# A minibinder on the surface of a TUDOR domain

The surface we are looking at is built from several strands and the loops beside them. The strands present arginines, small polar residues and some hydrophobic side chains, while one loop contributes a proline, a valine and a glycine. This surface belongs to our target, the hypervirulence associated protein TUDOR domain-containing protein from Eurotiales.

Here is the target sequence, which may be one domain of that protein: MPEFRKGDSVRYKPVGGPESHTSETVGVIREVSTKPTQLTGRNVAASEEEPRYEIENSHTHRRSAIKESNILGPAE

And here is our starting minibinder, 79 residues long: SKEFEAEIKKYVDKLMNSPNPEEVLDDLLDWLETMDKEQVKTAIKIMEPYVKKSPYVREFYKAALKVFAEDIAEEKAAQ

Predicted complex (target, then binder):
Amino acid sequence: MPEFRKGDSVRYKPVGGPESHTSETVGVIREVSTKPTQLTGRNVAASEEEPRYEIENSHTHRRSAIKESNILGPAE
Amino acid sequence: SKEFEAEIKKYVDKLMNSPNPEEVLDDLLDWLETMDKEQVKTAIKIMEPYVKKSPYVREFYKAALKVFAEDIAEEKAAQ
Repeated sequence: MPEFRKGDSVRYKPVGGPESHTSETVGVIREVSTKPTQLTGRNVAASEEEPRYEIENSHTHRRSAIKESNILGPAE
Repeated sequence: SKEFEAEIKKYVDKLMNSPNPEEVLDDLLDWLETMDKEQVKTAIKIMEPYVKKSPYVREFYKAALKVFAEDIAEEKAAQ
């Protein structure tokens, strides 16, 4: 069950484990997927237990496919 | 920043040594989309010596060069 939805503003990190904050940034969720799909022009894994998010970065305006575990919470 | 450079170097090592370099590349390409112009420039510089040693480093390098070129063009258009 996805914890976040289209339109949510979030803090997230594209890479790194729980301890890493190097890639932390902010963006807006533009798509949510709960099954294997194409995001950002490539195949990504997704399930109800591990949803995948297409997030538009607020600084660059480019999109990334982000795992739910890499979303840290609301931006505001 | 020094933390950013260190993390990039860690991912160079992962691209070259991971049993799943395709997954590492996908993660890096997602990260690339959030990098500012200076970060992209730094990533290009760090990865350049390894381009001929790994096709995965080469793929990221090509993508990063494209992003950097787009950033430069965008900066020029804003002047």

Every structure and binding effect here is predicted; none is measured.

The binder meets the target mainly through helix 2, with helices 1 and 4 also reaching the surface. We compare each variant with the parent sequence, meaning the best design up to that point.

## The middle of helix 2

D30N in the binder is expected to raise affinity for the target. The aspartate forms salt bridges with target R42 and R52. Asparagine trades these for a hydrogen bond to R42, keeps the hydrogen bonds to target S64 and A65, and adds packing against I66. Meanwhile, binder D26 takes over the bridge to R52, and binder L29 settles against R42. A neutral amide may fit this strand better while freeing an arginine for D26. We carry N30 forward.

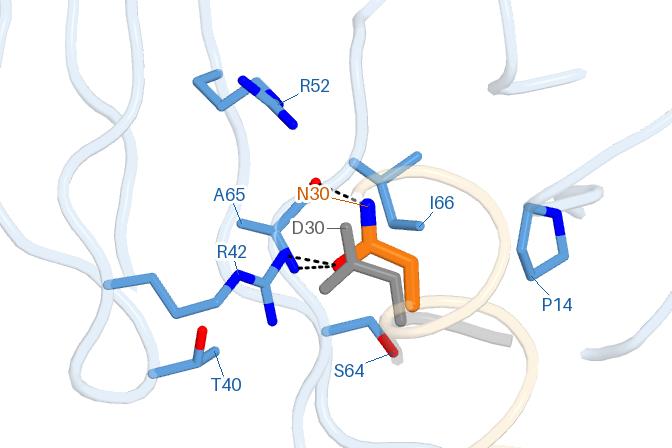
Binder edit D30N, with the old side chain in gray, the new one in orange, and target residues including R42, R52, S64, A65 and I66 in blue. Dashes in these pictures mark polar contacts in a single prediction; the text goes by what most predictions agree on, which may be fewer bonds.

When W31L is introduced into the parent sequence, predicted binding declines sharply. The tryptophan spreads across target P14, V15, T22 and S23, whereas leucine reaches only P14. On helix 1, binder E7 and Y11 also lose their hold on these loop residues. A few contacts appear elsewhere, but apparently they cannot replace the broad ring.

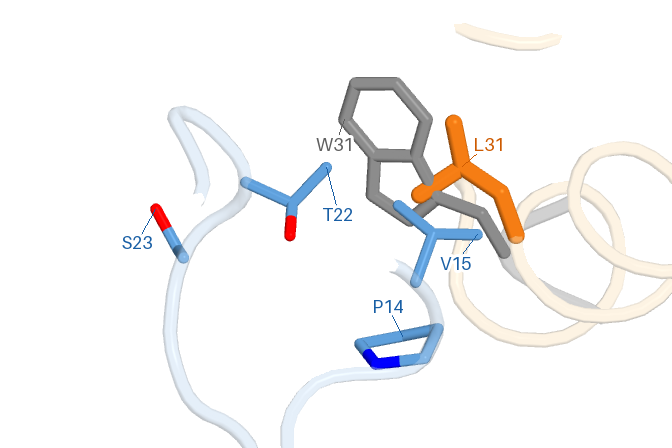
Binder edit W31L beside target P14, V15, T22 and S23.

All told, the T34M variant is predicted to bind the target far more weakly. Threonine, at the end of helix 2, nestles among target Y12, T25 and N57. With methionine, the binder cannot be placed reliably, so we can only infer that the longer side chain lacks room.

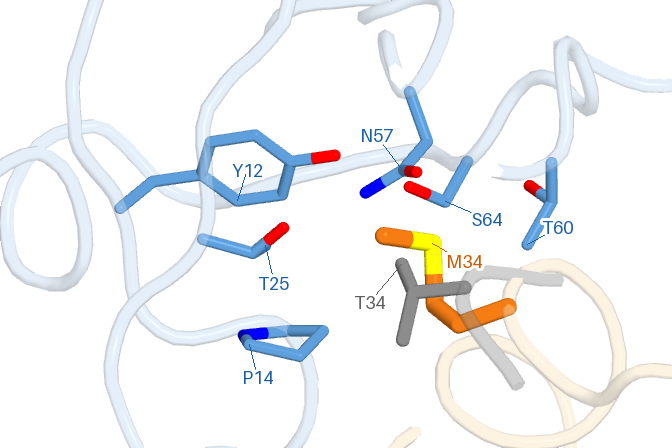
Binder edit T34M near target Y12, T25 and N57.

L32Y in the binder is expected to lower affinity greatly. This leucine meets target R62 through a backbone hydrogen bond, which tyrosine could make in principle. Yet no dependable complex emerges. Perhaps the bulky, partly polar ring disturbs the binder's own packing.

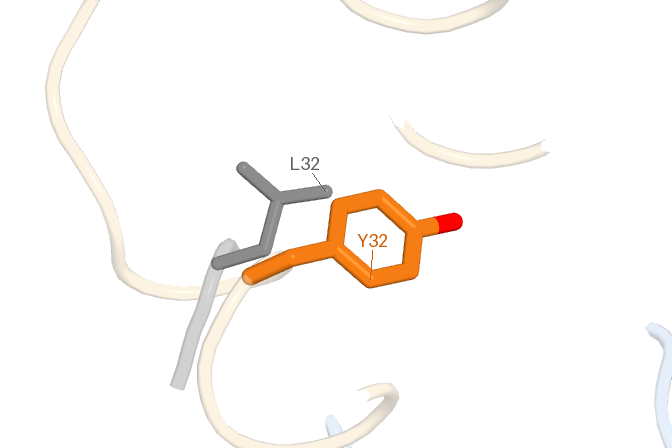
Binder edit L32Y, with no target residue close enough to draw.

With T34Q in the parent sequence, modelled binding falls steeply. Glutamine is polar, like threonine, but the binder's position becomes uncertain here too. Since glutamine and methionine are both long and flexible, the space by target Y12, T25 and N57 seems to favor something short and branched.

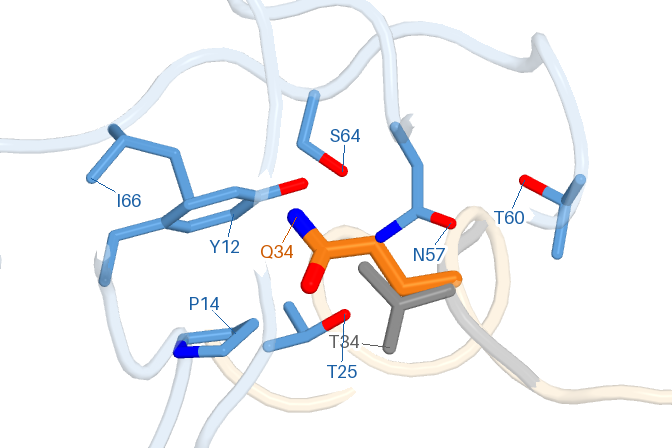
The T34Q variant laid onto the parent's pose, near target Y12, T25 and N57.

The N30S variant is computed to bind much more weakly. Serine preserves the hydrogen bonds to target S64 and A65, but gives up the one to R42, along with the packing on S64, A65 and I66. It is probably too short to fill the site.

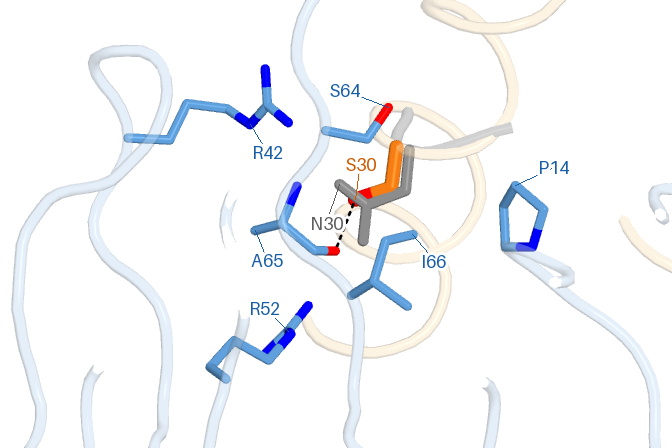
Binder edit N30S among target R42, S64, A65 and I66.

N30W is expected to cut affinity severely. Tryptophan brings a large rigid ring to the place where asparagine lies against target S64, A65 and I66. We have no trustworthy arrangement to inspect, but crowding is a reasonable guess. Together with serine, it suggests a narrow size range here.

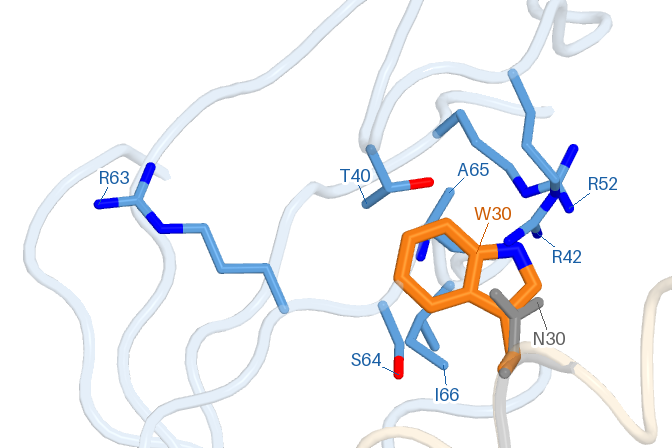
The N30W variant superimposed on the parent's pose, with target R42, R52, S64, A65 and I66.

When W31K enters the parent sequence, predicted binding drops a long way. The ring covering target P14 and V15 is gone, and how the partners meet is left in doubt. Lysine is narrow and charged, so it presumably makes a poor cover for these nonpolar side chains.

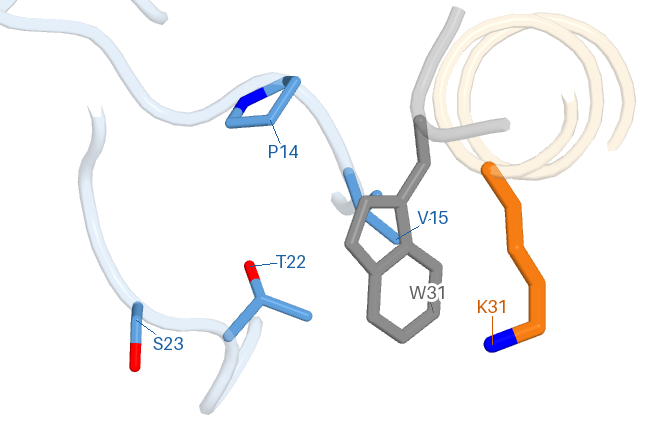
Binder edit W31K beside target P14, V15, T22 and S23.

## Helix 1 and the end of helix 2

All told, the E7Y variant is predicted to bind about as well as the parent sequence. On helix 1, glutamate rests against target T22. Tyrosine keeps that contact, extends to target G16 and S20, and hydrogen bonds to S20. The added contacts bring no clear benefit, for reasons the structure leaves open, and we keep E7.

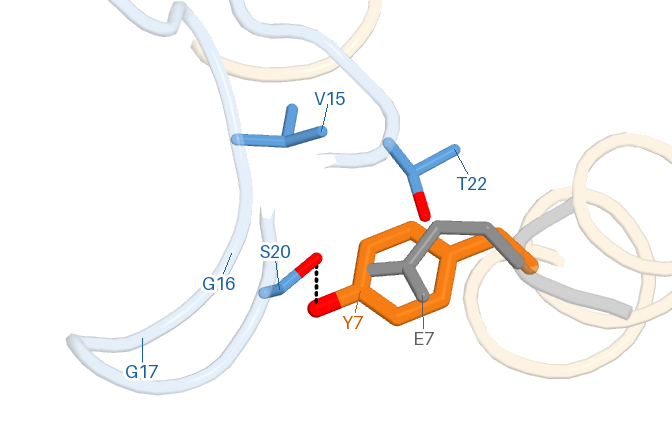
Binder edit E7Y near target G16, S20 and T22.

M35L in the binder is expected to leave affinity essentially intact. This residue sits in the loop just after helix 2, and both versions make a backbone hydrogen bond with target R62. Exchanging similar hydrophobic side chains plausibly leaves that backbone undisturbed. M35 stays.

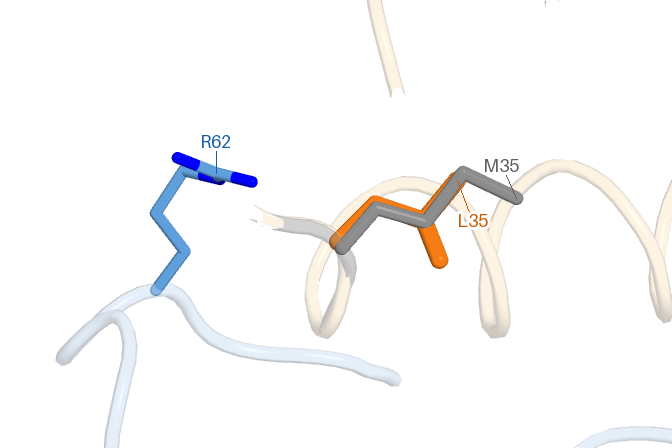
Binder edit M35L with target R62.

When E33K is introduced, modelled binding holds roughly steady. Reversing this charge on helix 2 removes the salt bridge and backbone hydrogen bond with target R62, and some binder contacts with target R42 and R52 go too. But lysine still lies along target R62 and R63 and keeps the backbone bond to T60. That may matter more than the charge, though the contacts don't fully explain the tolerance. We retain E33.

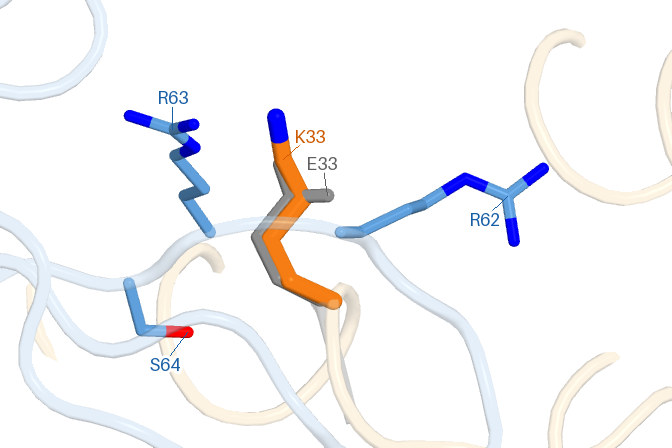
Binder edit E33K alongside target R62, R63 and S64.

The L32Q variant is predicted to bind the target more weakly. The backbone hydrogen bond to target R62 survives, and binder D27 even gains a contact with target V15, so the interface offers no explanation. Taken with L32Y, this hints that leucine's size and hydrophobicity support helix 2 within the binder.

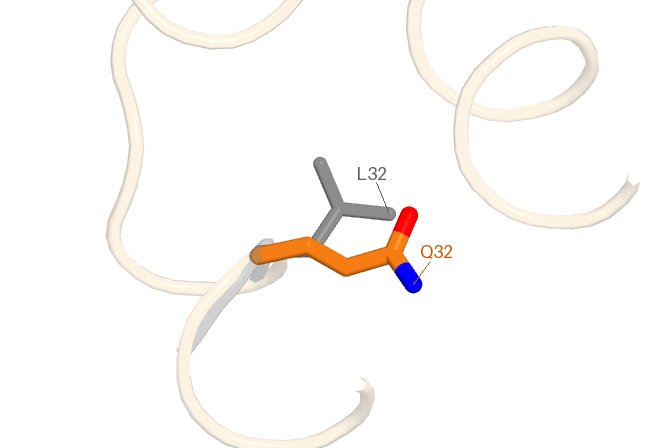
Binder edit L32Q, with no target residue near enough to appear.

## Helix 2 between the target's loop and strands

D27G in the binder is expected to raise affinity. Neither aspartate nor glycine does more than graze target P14 and V15, but the neighboring binder residue, D26, gains a backbone hydrogen bond with target R42. Glycine usually costs a helix some stability. Here, removing a charged side chain beside a nonpolar patch may let the helix sit more comfortably. G27 joins N30 in the parent sequence.

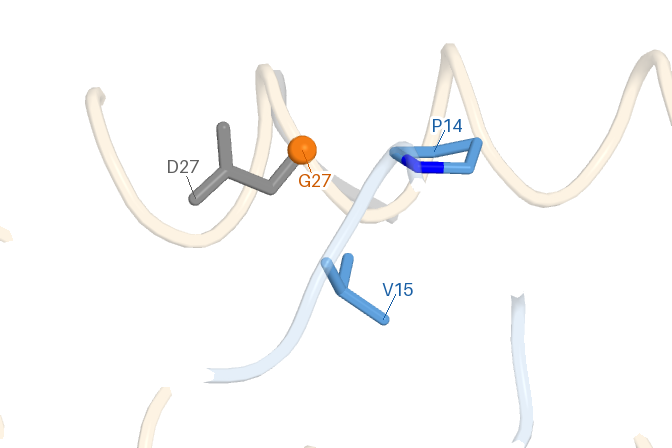
Binder edit D27G next to target P14 and V15.

When W31L is introduced into this new parent sequence, predicted binding declines. Leucine now reaches both target P14 and V15, which may be why the penalty is milder than before. It still misses target T22 and S23, however. Binder E7 also leaves T22, while binder Y11 and N30 lose hydrogen bonds to target G16 and S64, respectively. New packing elsewhere on helix 2 does not appear to compensate.

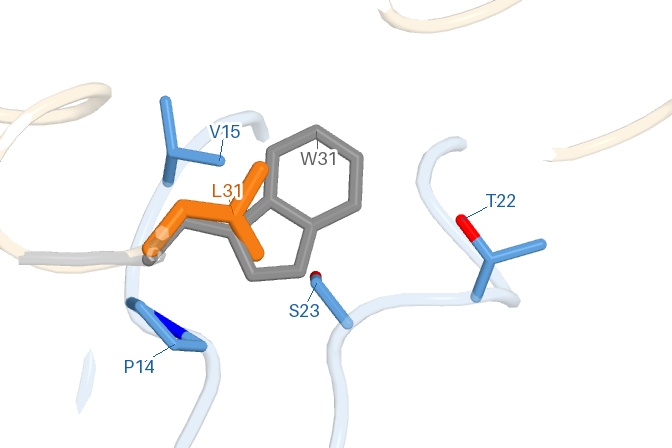
Binder edit W31L in the G27 background, with target P14, V15, T22 and S23.

All told, the N30D variant is computed to bind far more weakly. Restoring aspartate restores its salt bridges to target R42 and R52, but costs the hydrogen bond to target A65 and the packing on A65 and I66. Binder D26 loses R52 as well. This mirrors D30N and suggests that a close fit to the strand is worth more here than charge pairing.

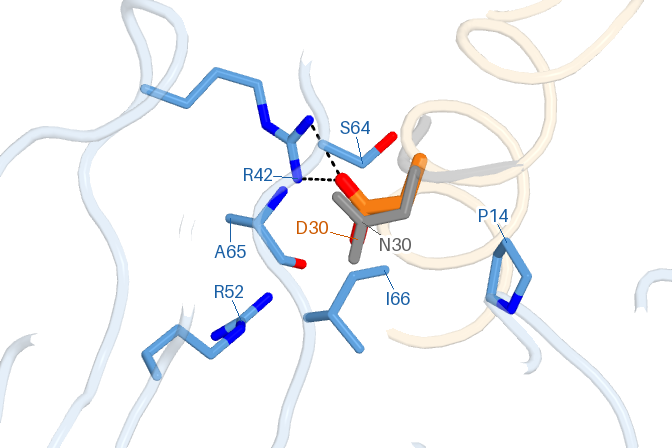
Binder edit N30D among target R42, R52, S64, A65 and I66.

D26F is expected to lower affinity by a wide margin. Aspartate pairs with target R42 and R52 and has the backbone hydrogen bond to R42. Phenylalanine exchanges all that for packing against target R42 and V44, and binder N30 loses its packing on target A65. These arginines seem to want a negative partner, best supplied from position 26.

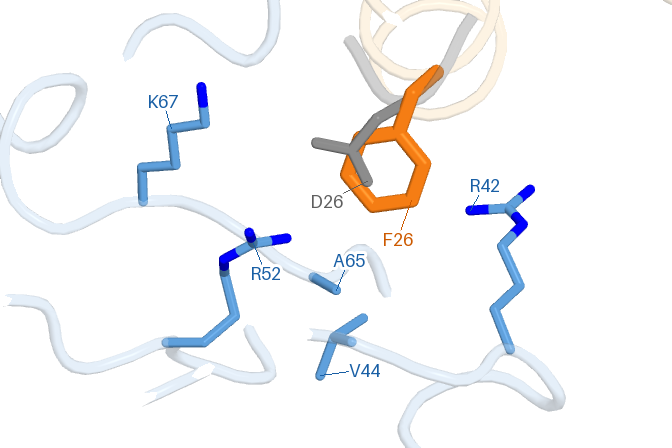
Binder edit D26F near target R42, V44 and R52.

Put G27V into the parent sequence, and predicted binding falls sharply. Where glycine only skims the loop, valine presses against target V15. Valine against valine sounds attractive, but a branched side chain may hold the helix away from its preferred position. That would also fit glycine's advantage over aspartate.

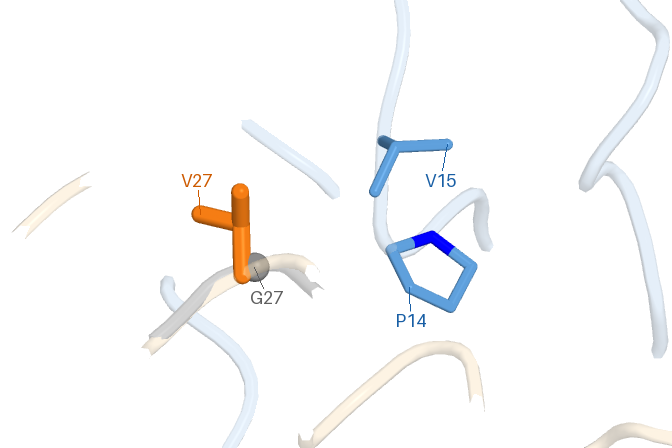
Binder edit G27V next to target P14 and V15.

## Around target R62

The D71V variant is predicted to bind the target more strongly. On helix 4, aspartate forms a salt bridge with target R62, which valine scarcely reaches. The contacts alone don't explain the gain. Possibly the bridge adds little because binder E33 already pairs with R62, or valine suits the binder's local structure better. We carry V71 forward.

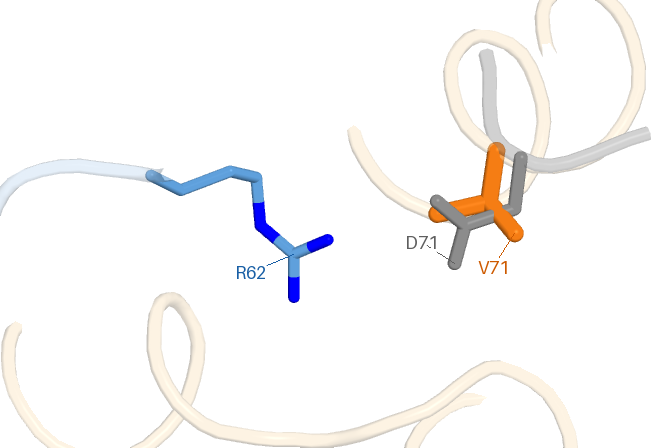
Binder edit D71V with target R62.

E33Q in the binder is expected to leave affinity about where it is. Glutamine replaces the salt bridge to target R62 with a hydrogen bond, keeping the backbone bonds to target T60 and R62 and the packing along R62 and R63. As with lysine, a long side chain seems sufficient whatever its charge. The parent sequence keeps E33.

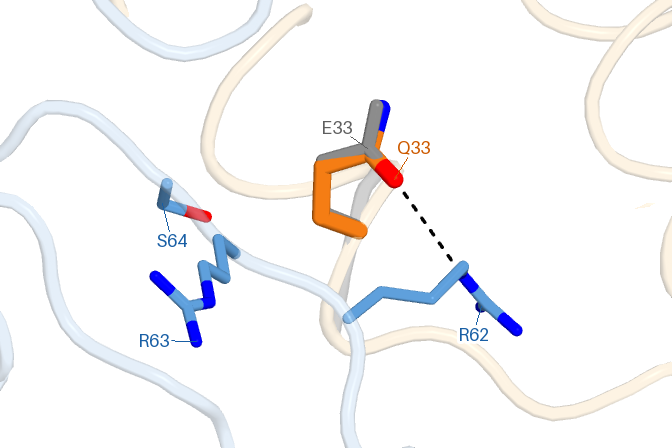
Binder edit E33Q alongside target R62, R63 and S64.

## The whole interface

Our best design is D27G+D30N+D71V, which is predicted to bind far more strongly than the start, with a confidently modelled interface.

Here is its sequence: SKEFEAEIKKYVDKLMNSPNPEEVLDGLLNWLETMDKEQVKTAIKIMEPYVKKSPYVREFYKAALKVFAEVIAEEKAAQ

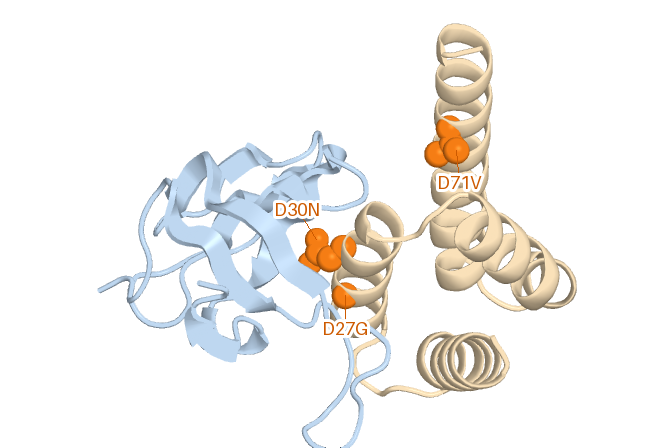
The final complex, with the target in pale blue, the binder in pale orange, and the side chains changed by D27G+D30N+D71V as orange spheres.

So what does this target want from a binder? The predictions favor a closely fitted helix 2, with positions 26, 30, 31 and 34 carrying the interface. Binder D26 supplies a negative charge to target R42 and R52. Binder N30 lays a neutral amide along target S64, A65 and I66. Binder W31 covers target P14, V15, T22 and S23 with a broad aromatic ring, and binder T34 fits a compact side chain among target Y12, T25 and N57.

Around these, the predictions favor glycine at binder position 27, leucine at 32, and valine over aspartate at 71. Positions 7, 33 and 35 tolerate the alternatives we have seen, with 33 accepting a long side chain that is negative, neutral or positive.

They argue against a longer side chain at 34, a smaller nonaromatic one at 31, added bulk at 27, a polar replacement at 32, and trading the acid at 26 for a hydrophobic ring. At 30, they disfavor both a negative charge and a change in size. On this surface, an extra contact or salt bridge is no guarantee of better predicted binding, so ask first whether the side chain fits.